Substitutions in an antibody Fv modelled against a DUF5615 protein

A leucine sits at the end of a target loop, just before a helix begins, and in the starting model both antibody chains closed around it. It belongs to a DUF5615 domain-containing protein from Actinomycetota. All structures and outcomes described here were computed, and none was measured in an experiment.

Target sequence: MRLILDEMHAAVIAETLRDDGHDVVAVTEMPDLRGISDENLLEYGAVAERAVVTENIGDFVAIARRWVAAETPHAGLILTNPTRFNRASLAYPGVVIVALRDLLETSPITGDSWFWWL

Starting Fv, heavy and light variable domains: VH: EVQLQESGPSLVKPSQTLSLTCSVTGDSITNDSWNWIRKFPGNKLEYMGYISYNGRTDYSPSLKSRISITRDTSKNQHYLQLNSVTSEDTATYYCASAILDDKYGRMYWGQGTTLTVSS VL: DIVMTQSHKFMSTSVGHRVSITCKASQDISIFVAWYQQKPGQSPKLLIYWADKRETGVPDRFTGSGSGTDFTLTISNVQSEDLADYFCQQLFLFPLTFGGGTKLEIK

Predicted structure:
């Protein structure tokens, strides 16, 4: 499973997961993607075969529903609840890292156009 | 530059409520996480809890039943309340700001205020 | 809770020498460790964050190293003003626990 973190998620999460041997990148590490719209990020993920990790749940779910109706696949969405994954805590990166590490090591998610609540 | 100053009583009786204020200058509560830490007479540090810029709180499990952290954004202040104190709550109390940027590893401490619980 | 252990409560050294202060986490915390210096009568000051990143204004004789469970603060060319307590803190999972501290004495 290959991941891309949206702009709201800290780059250190991607760096740590790469040190574990996982294929994870962050929008904040990629100058050409800074300021990317939610739909363009989902499109980037579809082309790059990377599931998008986002806390912008409402916008991405609405986009993904339109894509399903148009028979346009995406590479997956991983949804992070801002209450559980509170970016205003110094422990925020650790909580996300633990949850993504568990998903990457244990879940046999296959196919396209899936959602996962982290 | 953020500056932090703790204030409150230096002496509290057992069973009373400890109340401390942290005054913040040079920044606002809107972008930071605000933490309370205490240092016991034996030099052991205990992380107590925080209030975030969005009002979210979390408390260390050992204190969760008696601690409250609140804020007043108009005054740039946040507050620690600890109920039902005993002599084991005698400590130097620190507030600390956490800068929430890409680093997520930087905490800056106030001067500390010593509080004694004694009958 | 993640337990942070500093095995040496006291260390003594001489000006110009090198000293290493260790901290061990009870579980893998990746790089999410900070080191603080607390001089007598002062509040703690940040030295190192993310295991090896030096805070602005900290002399380069202070270096941090380690990842996973074992972390080290090394002070090269120790100066008389380095007389302080040194604490590690993990910032991986709540609550953000501290080590027991190491008091450095300079002879």
């Amino acid at each position: 499973m290959r991941l891309i973190l949206d702009e709201m998620h800290a780059a250190v999460i991607a760096e740590t997961l790469r040190d574990d041997g996982h294929d994870v990148v962050a929008v904040t590490e990629m100058p050409d993607l800074r300021g990317i719209s939610d739909e363009n990020l989902l499109e980037y993920g579809a082309v790059a075969e990377r599931a998008v990790v986002t806390e912008n749940i409402g916008d991405f779910v609405a986009i993904a529903r339109r894509w399903v109706a148009a028979e346009t696949p995406h590479a997956g969405l991983i949804l992070t609840n801002p209450t559980r994954f509170n970016r205003a805590s110094l422990a925020y990166p650790g909580v996300v890292i633990v949850a993504l590490r568990d998903l990457l090591e244990t879940s046999p998610i296959t196919g396209d156009s899936w959602f996962w609540w982290l | 530059e953020v500056q932090l100053q703790e204030s409150g009583p230096s002496l509290v009786k057992p069973s009373q409520t400890l109340s401390l204020t942290c005054s913040v200058t040079g920044d606002s509560i809107t972008n930071d996480s605000w933490n309370w830490i205490r240092k016991f007479p034996g030099n052991k540090l205990e992380y107590m809890g925080y209030i975030s810029y969005n009002g979210r709180t979390d408390y260390s499990p050992s204190l969760k039943s008696r601690i409250s952290i609140t804020r007043d954004t108009s005054k740039n202040q946040h507050y620690l309340q600890l109920n039902s104190v005993t002599s084991e709550d005698t400590a130097t109390y620190y507030c600390a700001s956490a800068i929430l940027d890409d680093k997520y590893g930087r905490m800056y401490w106030g001067q500390g205020t010593t509080l004694t619980v004694s009958s | 809770d993640i337990v942070m252990t500093q095995s040496h409560k006291f260390m003594s050294t001489s000006v110009g020498h090198r000293v290493s202060i260790t901290c061990k986490a009870s579980q893998d915390i990746s790089i999410f460790v900070a080191w603080y210096q607390q001089k007598p009568g002062q509040s703690p000051k940040l030295l190192i964050y993310w295991a090896d990143k030096r805070e602005t204004g900290v002399p380069d004789r202070f270096t941090g190293s380690g990842s996973g469970t074992d972390f080290t603060l090394t002070i090269s060319n120790v100066q008389s003003e380095d007389l302080a307590d040194y604490f590690c803190q993990q910032l991986f999972l709540f609550p953000l626990t501290f080590g027991g501290g190491t008091k450095l004495e300079i002879k």

Residues are numbered sequentially along each chain, not by an antibody scheme. Binder residues are marked heavy or light, and all others belong to the target. The leucine is Leu90. The heavy chain mainly met the loop from Asn86 to Leu90, while the light chain covered helical surface at Val12 and from Pro93 to Val98. The starting design served as the first lead.

1. Light Phe92→Leu + light Leu96→Asp came out far behind the starting design in the prediction. In CDR-L3, light Phe92 had rested against Gly94, Ile97 and Val98, and light Leu96 against Leu90. The variant could not be placed reliably on the target, so its contacts are unknown. Losing a broad ring and putting a charge beside a leucine could each have been costly.

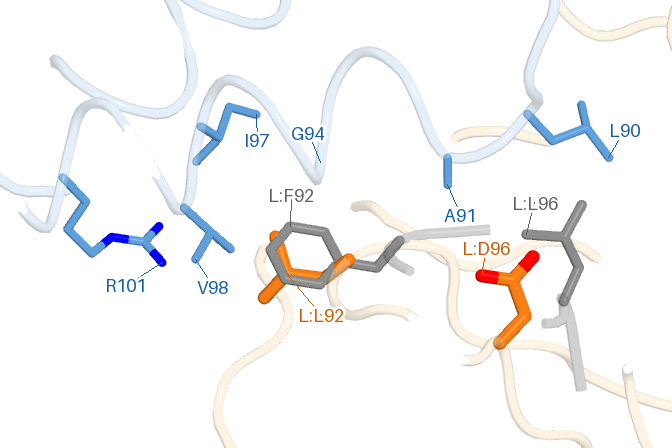
Light Phe92→Leu + light Leu96→Asp near Leu90, Gly94, Ile97 and Val98, with old side chains in gray, new ones in orange and target residues in blue. Each close-up shows one of several predicted models, with close polar atoms joined by dashes; the text follows the consensus of the predictions, so the two can differ.

2. With heavy Tyr50→Phe + light Leu96→Gly, computed binding went down. Heavy Tyr50, in CDR-H2, had hydrogen-bonded to Asn86 and touched Ser89. Phenylalanine lay against Asn86, Ala88 and Ser89 but had no hydroxyl for that bond. Light Gly96 made no lasting contact with Leu90, and heavy Arg56 newly reached Pro82. Either loss might explain the decline, and the starting design stayed in place.

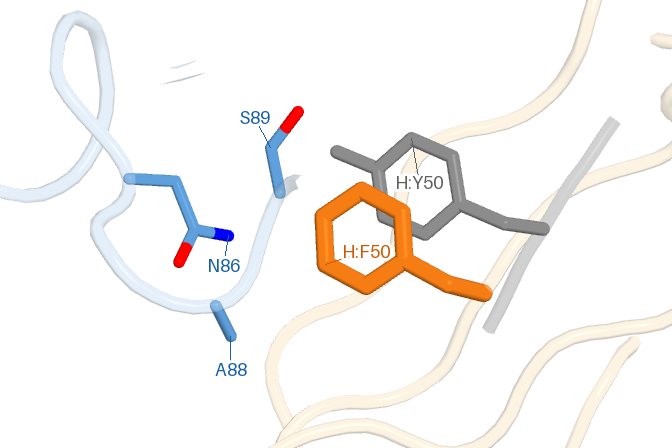
Heavy Tyr50→Phe beside Asn86, Ala88 and Ser89.

3. Predicted affinity increased with light Ser30→Tyr + light Leu91→Val, and this variant became the current lead. In CDR-L1, light Ser30 had only grazed Thr16. Tyrosine reached across Thr16, Asp20 and Ile97 and formed hydrogen bonds to Asp20 and Arg101. Its ring suits the nonpolar surface, while its hydroxyl can both donate and accept a bond. Light Val91 largely gave up the leucine's contact with Leu90, and the bond from heavy Tyr50 to Asn86 disappeared. The tyrosine therefore seems the likelier source of the gain, although it was not tested alone.

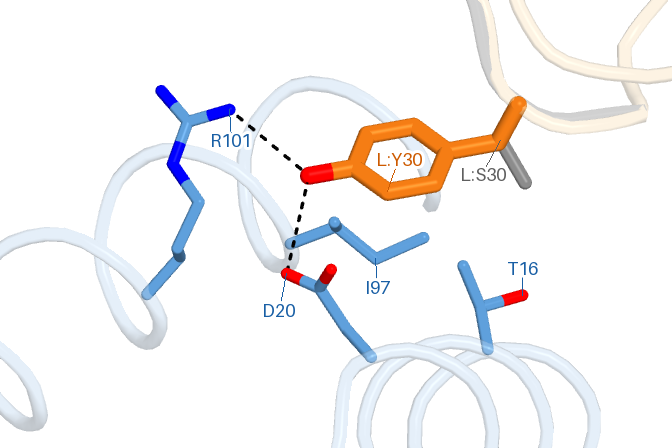
Light Ser30→Tyr among Thr16, Asp20, Ile97 and Arg101.

4. Light Tyr30→Ser + light Phe92→Tyr ranked far worse than the current lead and was dropped. No dependable bound model emerged. Serine is too short to reproduce the tyrosine's contacts with Asp20 and Arg101, but the starting design had bound in the model with that same serine. This casts suspicion on light Tyr92 too, whose hydroxyl may be unwelcome near nonpolar Gly94, Ile97 and Val98.

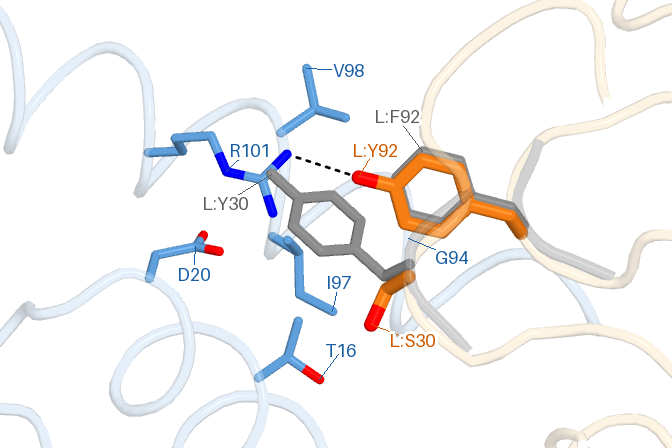
Light Phe92→Tyr + light Tyr30→Ser with Thr16, Asp20, Gly94, Ile97, Val98 and Arg101.

5. Light Leu93→Gly + light Leu96→Pro came out ahead in the prediction and took over as the current lead. Light Leu93 had leaned on Gly94 and Val95, whereas glycine merely brushed Ala91. Light Pro96 preserved the contact with Leu90. Heavy Ser33 gained contact with Ala88 and a hydrogen bond to its backbone, and heavy Tyr50 recovered its bond to Asn86. Meanwhile, heavy Ser52 left Ala88, heavy Arg56 left Asn86, and heavy Tyr104 lost its bond to the Arg87 backbone. A flexible glycine and a rigid proline may have reshaped CDR-L3 and reseated the whole Fv.

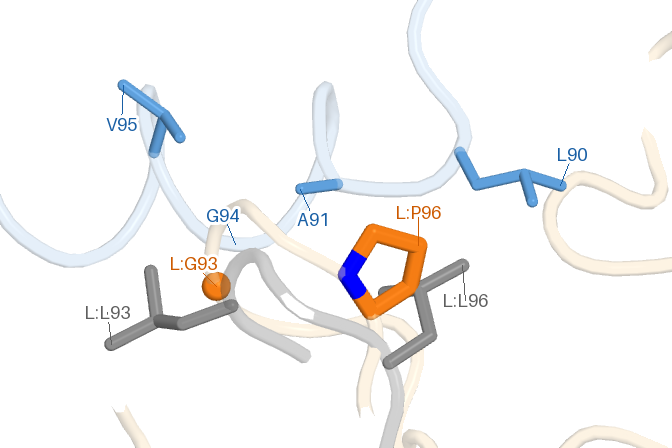
Light Leu93→Gly + light Leu96→Pro next to Leu90, Ala91, Gly94 and Val95.

6. Computed binding fell sharply for light Tyr30→Trp + light Gln89→Arg, and neither substitution was kept. The complex was too uncertain to read. Tryptophan is bulkier than tyrosine and lacks the hydroxyl suited to Asp20 and Arg101. Light Gln89 had been at the very edge of Leu90, where arginine could bring a poorly solvated charge. Either or both may have been responsible.

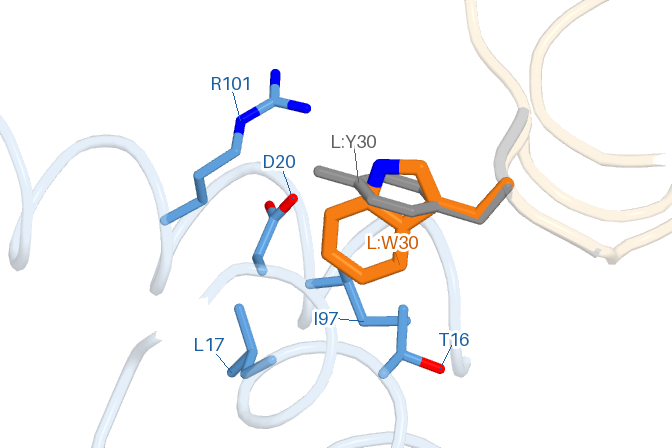
Light Tyr30→Trp, superimposed on the earlier design's pose, with Thr16, Leu17, Asp20, Ile97 and Arg101.

7. Heavy Arg56→Glu + light Gly93→Ile left predicted affinity about level, so the current lead was retained. In CDR-H2, heavy Arg56 had lain against Thr83 and hydrogen-bonded to it and to the Pro82 backbone. Glutamate bonded to Asn86 instead, while heavy Tyr50 lost its own bond there. Light Ile93 skimmed Ala91 just as glycine had, and light Val91 moved closer to Leu90. Both positions appeared tolerant, although opposing effects could have cancelled.

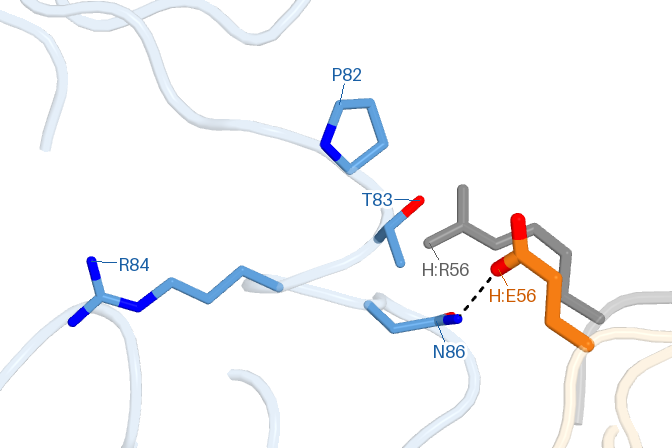
Heavy Arg56→Glu beside Pro82, Thr83, Arg84 and Asn86.

8. Heavy Tyr104→Phe + light Val91→Gly ranked worse and was set aside. In CDR-H3, phenylalanine kept the tyrosine's contacts with Ala10, Tyr92 and Pro93 of the target. Light Gly91, like valine, remained at the fringe of Leu90 and Ala91. The contacts do not explain the decline, though valine may have helped support CDR-L3.

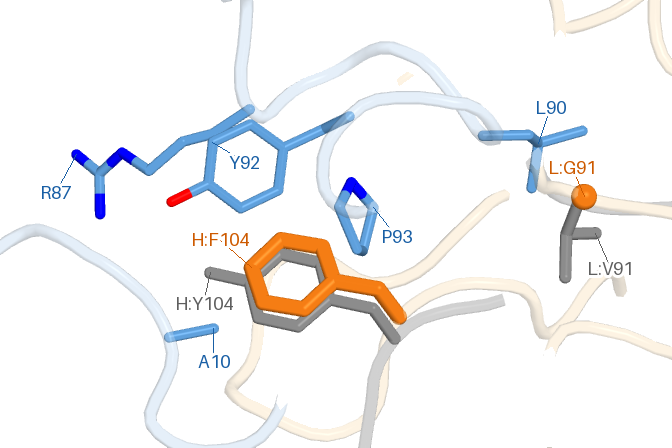
Heavy Tyr104→Phe + light Val91→Gly with Ala10, Arg87, Leu90, Tyr92 and Pro93.

9. For heavy Arg56→Asn + light Pro96→Leu, predicted affinity decreased, leaving the current lead unchanged. The shorter asparagine gave up the arginine's interactions with Pro82 and Thr83 and scarcely reached Asn86. Light Leu96 still met Leu90, and heavy Tyr104 regained its bond to the Arg87 backbone. The cost may have come from the lost heavy-chain contacts, from losing proline's restraint on the loop, or from both.

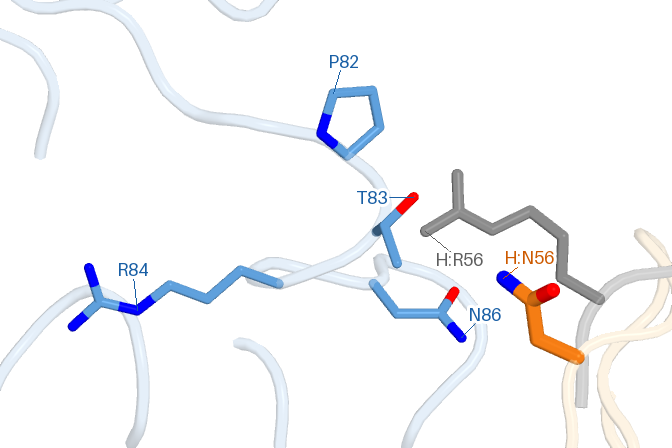
Heavy Arg56→Asn near Pro82, Thr83, Arg84 and Asn86.

10. Heavy Leu100→Ser + heavy Gly105→Ala made little difference to computed binding and was not carried forward. Both positions lie in CDR-H3. Heavy Leu100 had touched Ala88, whereas serine had no persistent partner on the target. Heavy Ala105 stayed as marginal to Leu90 as glycine had been. The leucine's contact with Ala88 thus seemed dispensable.

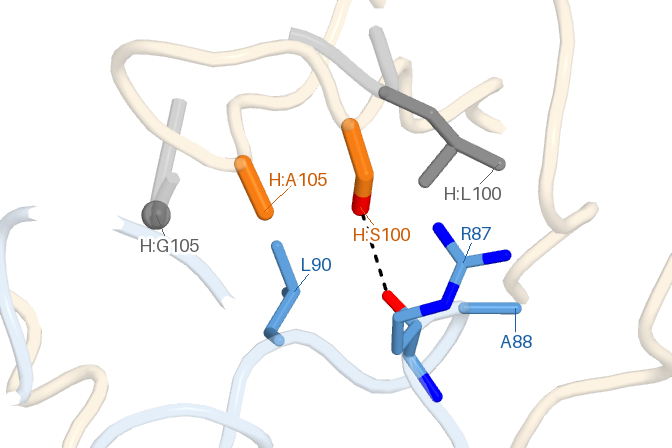
Heavy Leu100→Ser + heavy Gly105→Ala around Arg87, Ala88 and Leu90.

11. Heavy Arg56→Leu + heavy Leu100→Asp ranked better and became the current lead. Heavy Leu56 kept contact with Thr83 without the arginine's hydrogen bonds. Heavy Asp100 did not engage the target consistently, and heavy Tyr50 drew away from Ala88. Because contacts were lost, they offer no direct account of the gain. One possibility is charge: both substitutions made the binder less positive near a loop carrying Arg84 and Arg87. The level result with heavy Glu56 suggests that charge alone was not enough.

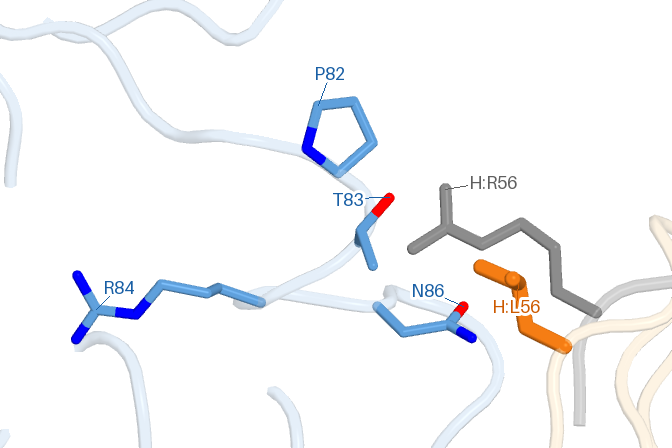
Heavy Arg56→Leu alongside Pro82, Thr83, Arg84 and Asn86.

12. The prediction put heavy Leu56→Asn + light Trp50→Asn behind the current lead, which was kept. Heavy Asn56 lost Thr83 and again only grazed Asn86. In CDR-L2, light Trp50 had covered Val12, which the small polar asparagine hardly reached. Light Phe32 also lost Thr16, and light Phe92 lost Ile97. The tryptophan may have helped hold neighbouring rings against the helices, although heavy Asn56 had also appeared in an earlier setback.

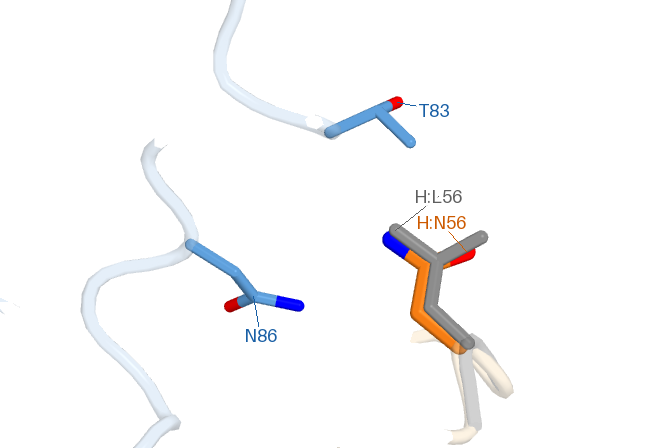
Heavy Leu56→Asn with Thr83 and Asn86.

13. A large drop in predicted affinity followed heavy Tyr50→Arg + heavy Tyr104→Phe, and the variant was discarded. It yielded no trustworthy binding geometry. Heavy Tyr50 had engaged Asn86 and Ser89, and heavy Tyr104 had met Ala10, Arg87, Tyr92 and Pro93. Since heavy Phe104 had preserved its ring contacts in variant 8, heavy Arg50 is the stronger suspect. It replaced a rigid ring with a flexible positive side chain facing an arginine-bearing loop.

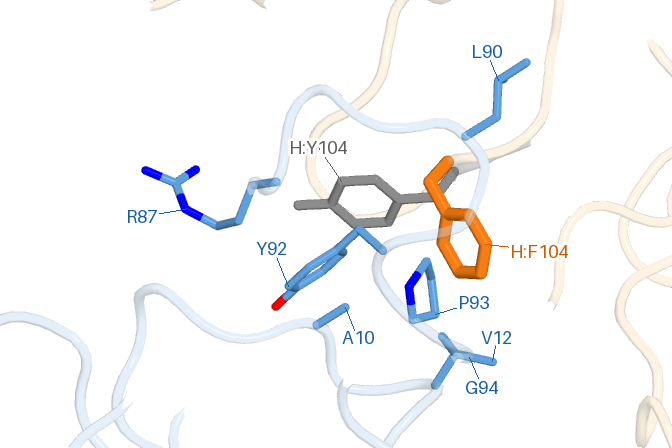
Heavy Tyr104→Phe, overlaid on the earlier design's pose, with Ala10, Val12, Arg87, Leu90, Tyr92, Pro93 and Gly94.

14. Computed binding went down with heavy Tyr50→Thr + light Trp50→Ile, so the current lead stood. Heavy Thr50 lost Asn86 and Ser89 and only brushed Ala88, while light Ile50 failed to maintain contact with Val12. Heavy Asp58 picked up a bond to Asn86, and heavy Lys103 reached Ala10 and bonded to the Arg87 backbone. However, heavy Tyr104 left Ala10, Tyr92 and Pro93. The new interactions apparently could not replace the lost aromatic surface.

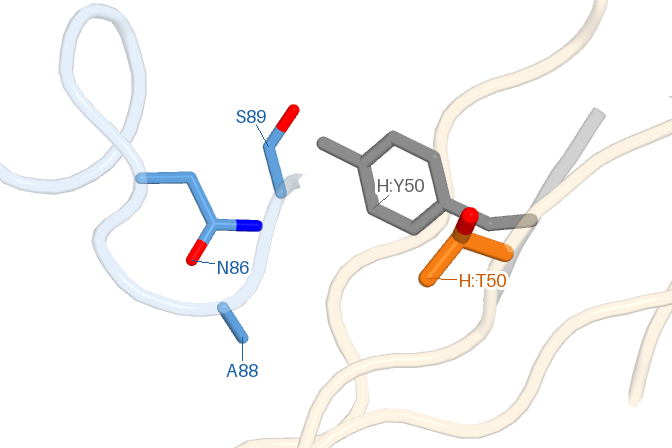
Heavy Tyr50→Thr beside Asn86, Ala88 and Ser89.

The best design overall was variant 11, which ranked far better than the start and had a confidently predicted interface. It carried heavy Arg56→Leu + heavy Leu100→Asp + light Ser30→Tyr + light Leu91→Val + light Leu93→Gly + light Leu96→Pro.

Final sequence: VH: EVQLQESGPSLVKPSQTLSLTCSVTGDSITNDSWNWIRKFPGNKLEYMGYISYNGLTDYSPSLKSRISITRDTSKNQHYLQLNSVTSEDTATYYCASAIDDDKYGRMYWGQGTTLTVSS VL: DIVMTQSHKFMSTSVGHRVSITCKASQDIYIFVAWYQQKPGQSPKLLIYWADKRETGVPDRFTGSGSGTDFTLTISNVQSEDLADYFCQQVFGFPPTFGGGTKLEIK

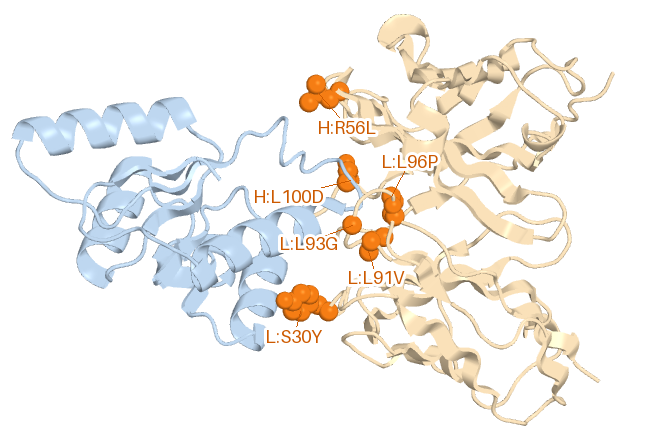
The whole final complex, with the target in pale blue, the binder in pale orange and side chains that differ from the start as orange spheres.

For this target, the predictions favor a nonpolar enclosure around Leu90, supplied here by heavy Tyr47 and Met107 and light Val91 and Pro96. On the helices they favor aromatic side chains: light Trp50 over Val12, light Phe32 spanning Val12, Thr16, Pro93 and Ile97, and light Phe92 against Gly94, Ile97 and Val98. Light Tyr30 adds a ring with a polar tip for Asp20 and Arg101, and heavy Tyr104 covers Ala10, Arg87, Tyr92 and Pro93.

Along the loop, the favored design offered heavy Tyr50 to Asn86, heavy Ser33 to the Ala88 backbone and heavy Leu56 to Thr83. Light position 93 and heavy position 100 seemed to need no close target contact. Because substitutions came in pairs, the cautions are inferences: the predictions argue against shrinking the interface aromatics, altering light Phe92 or Tyr30, removing the hydroxyl of heavy Tyr50 or Tyr104, using asparagine at heavy position 56, and placing charge beside Leu90.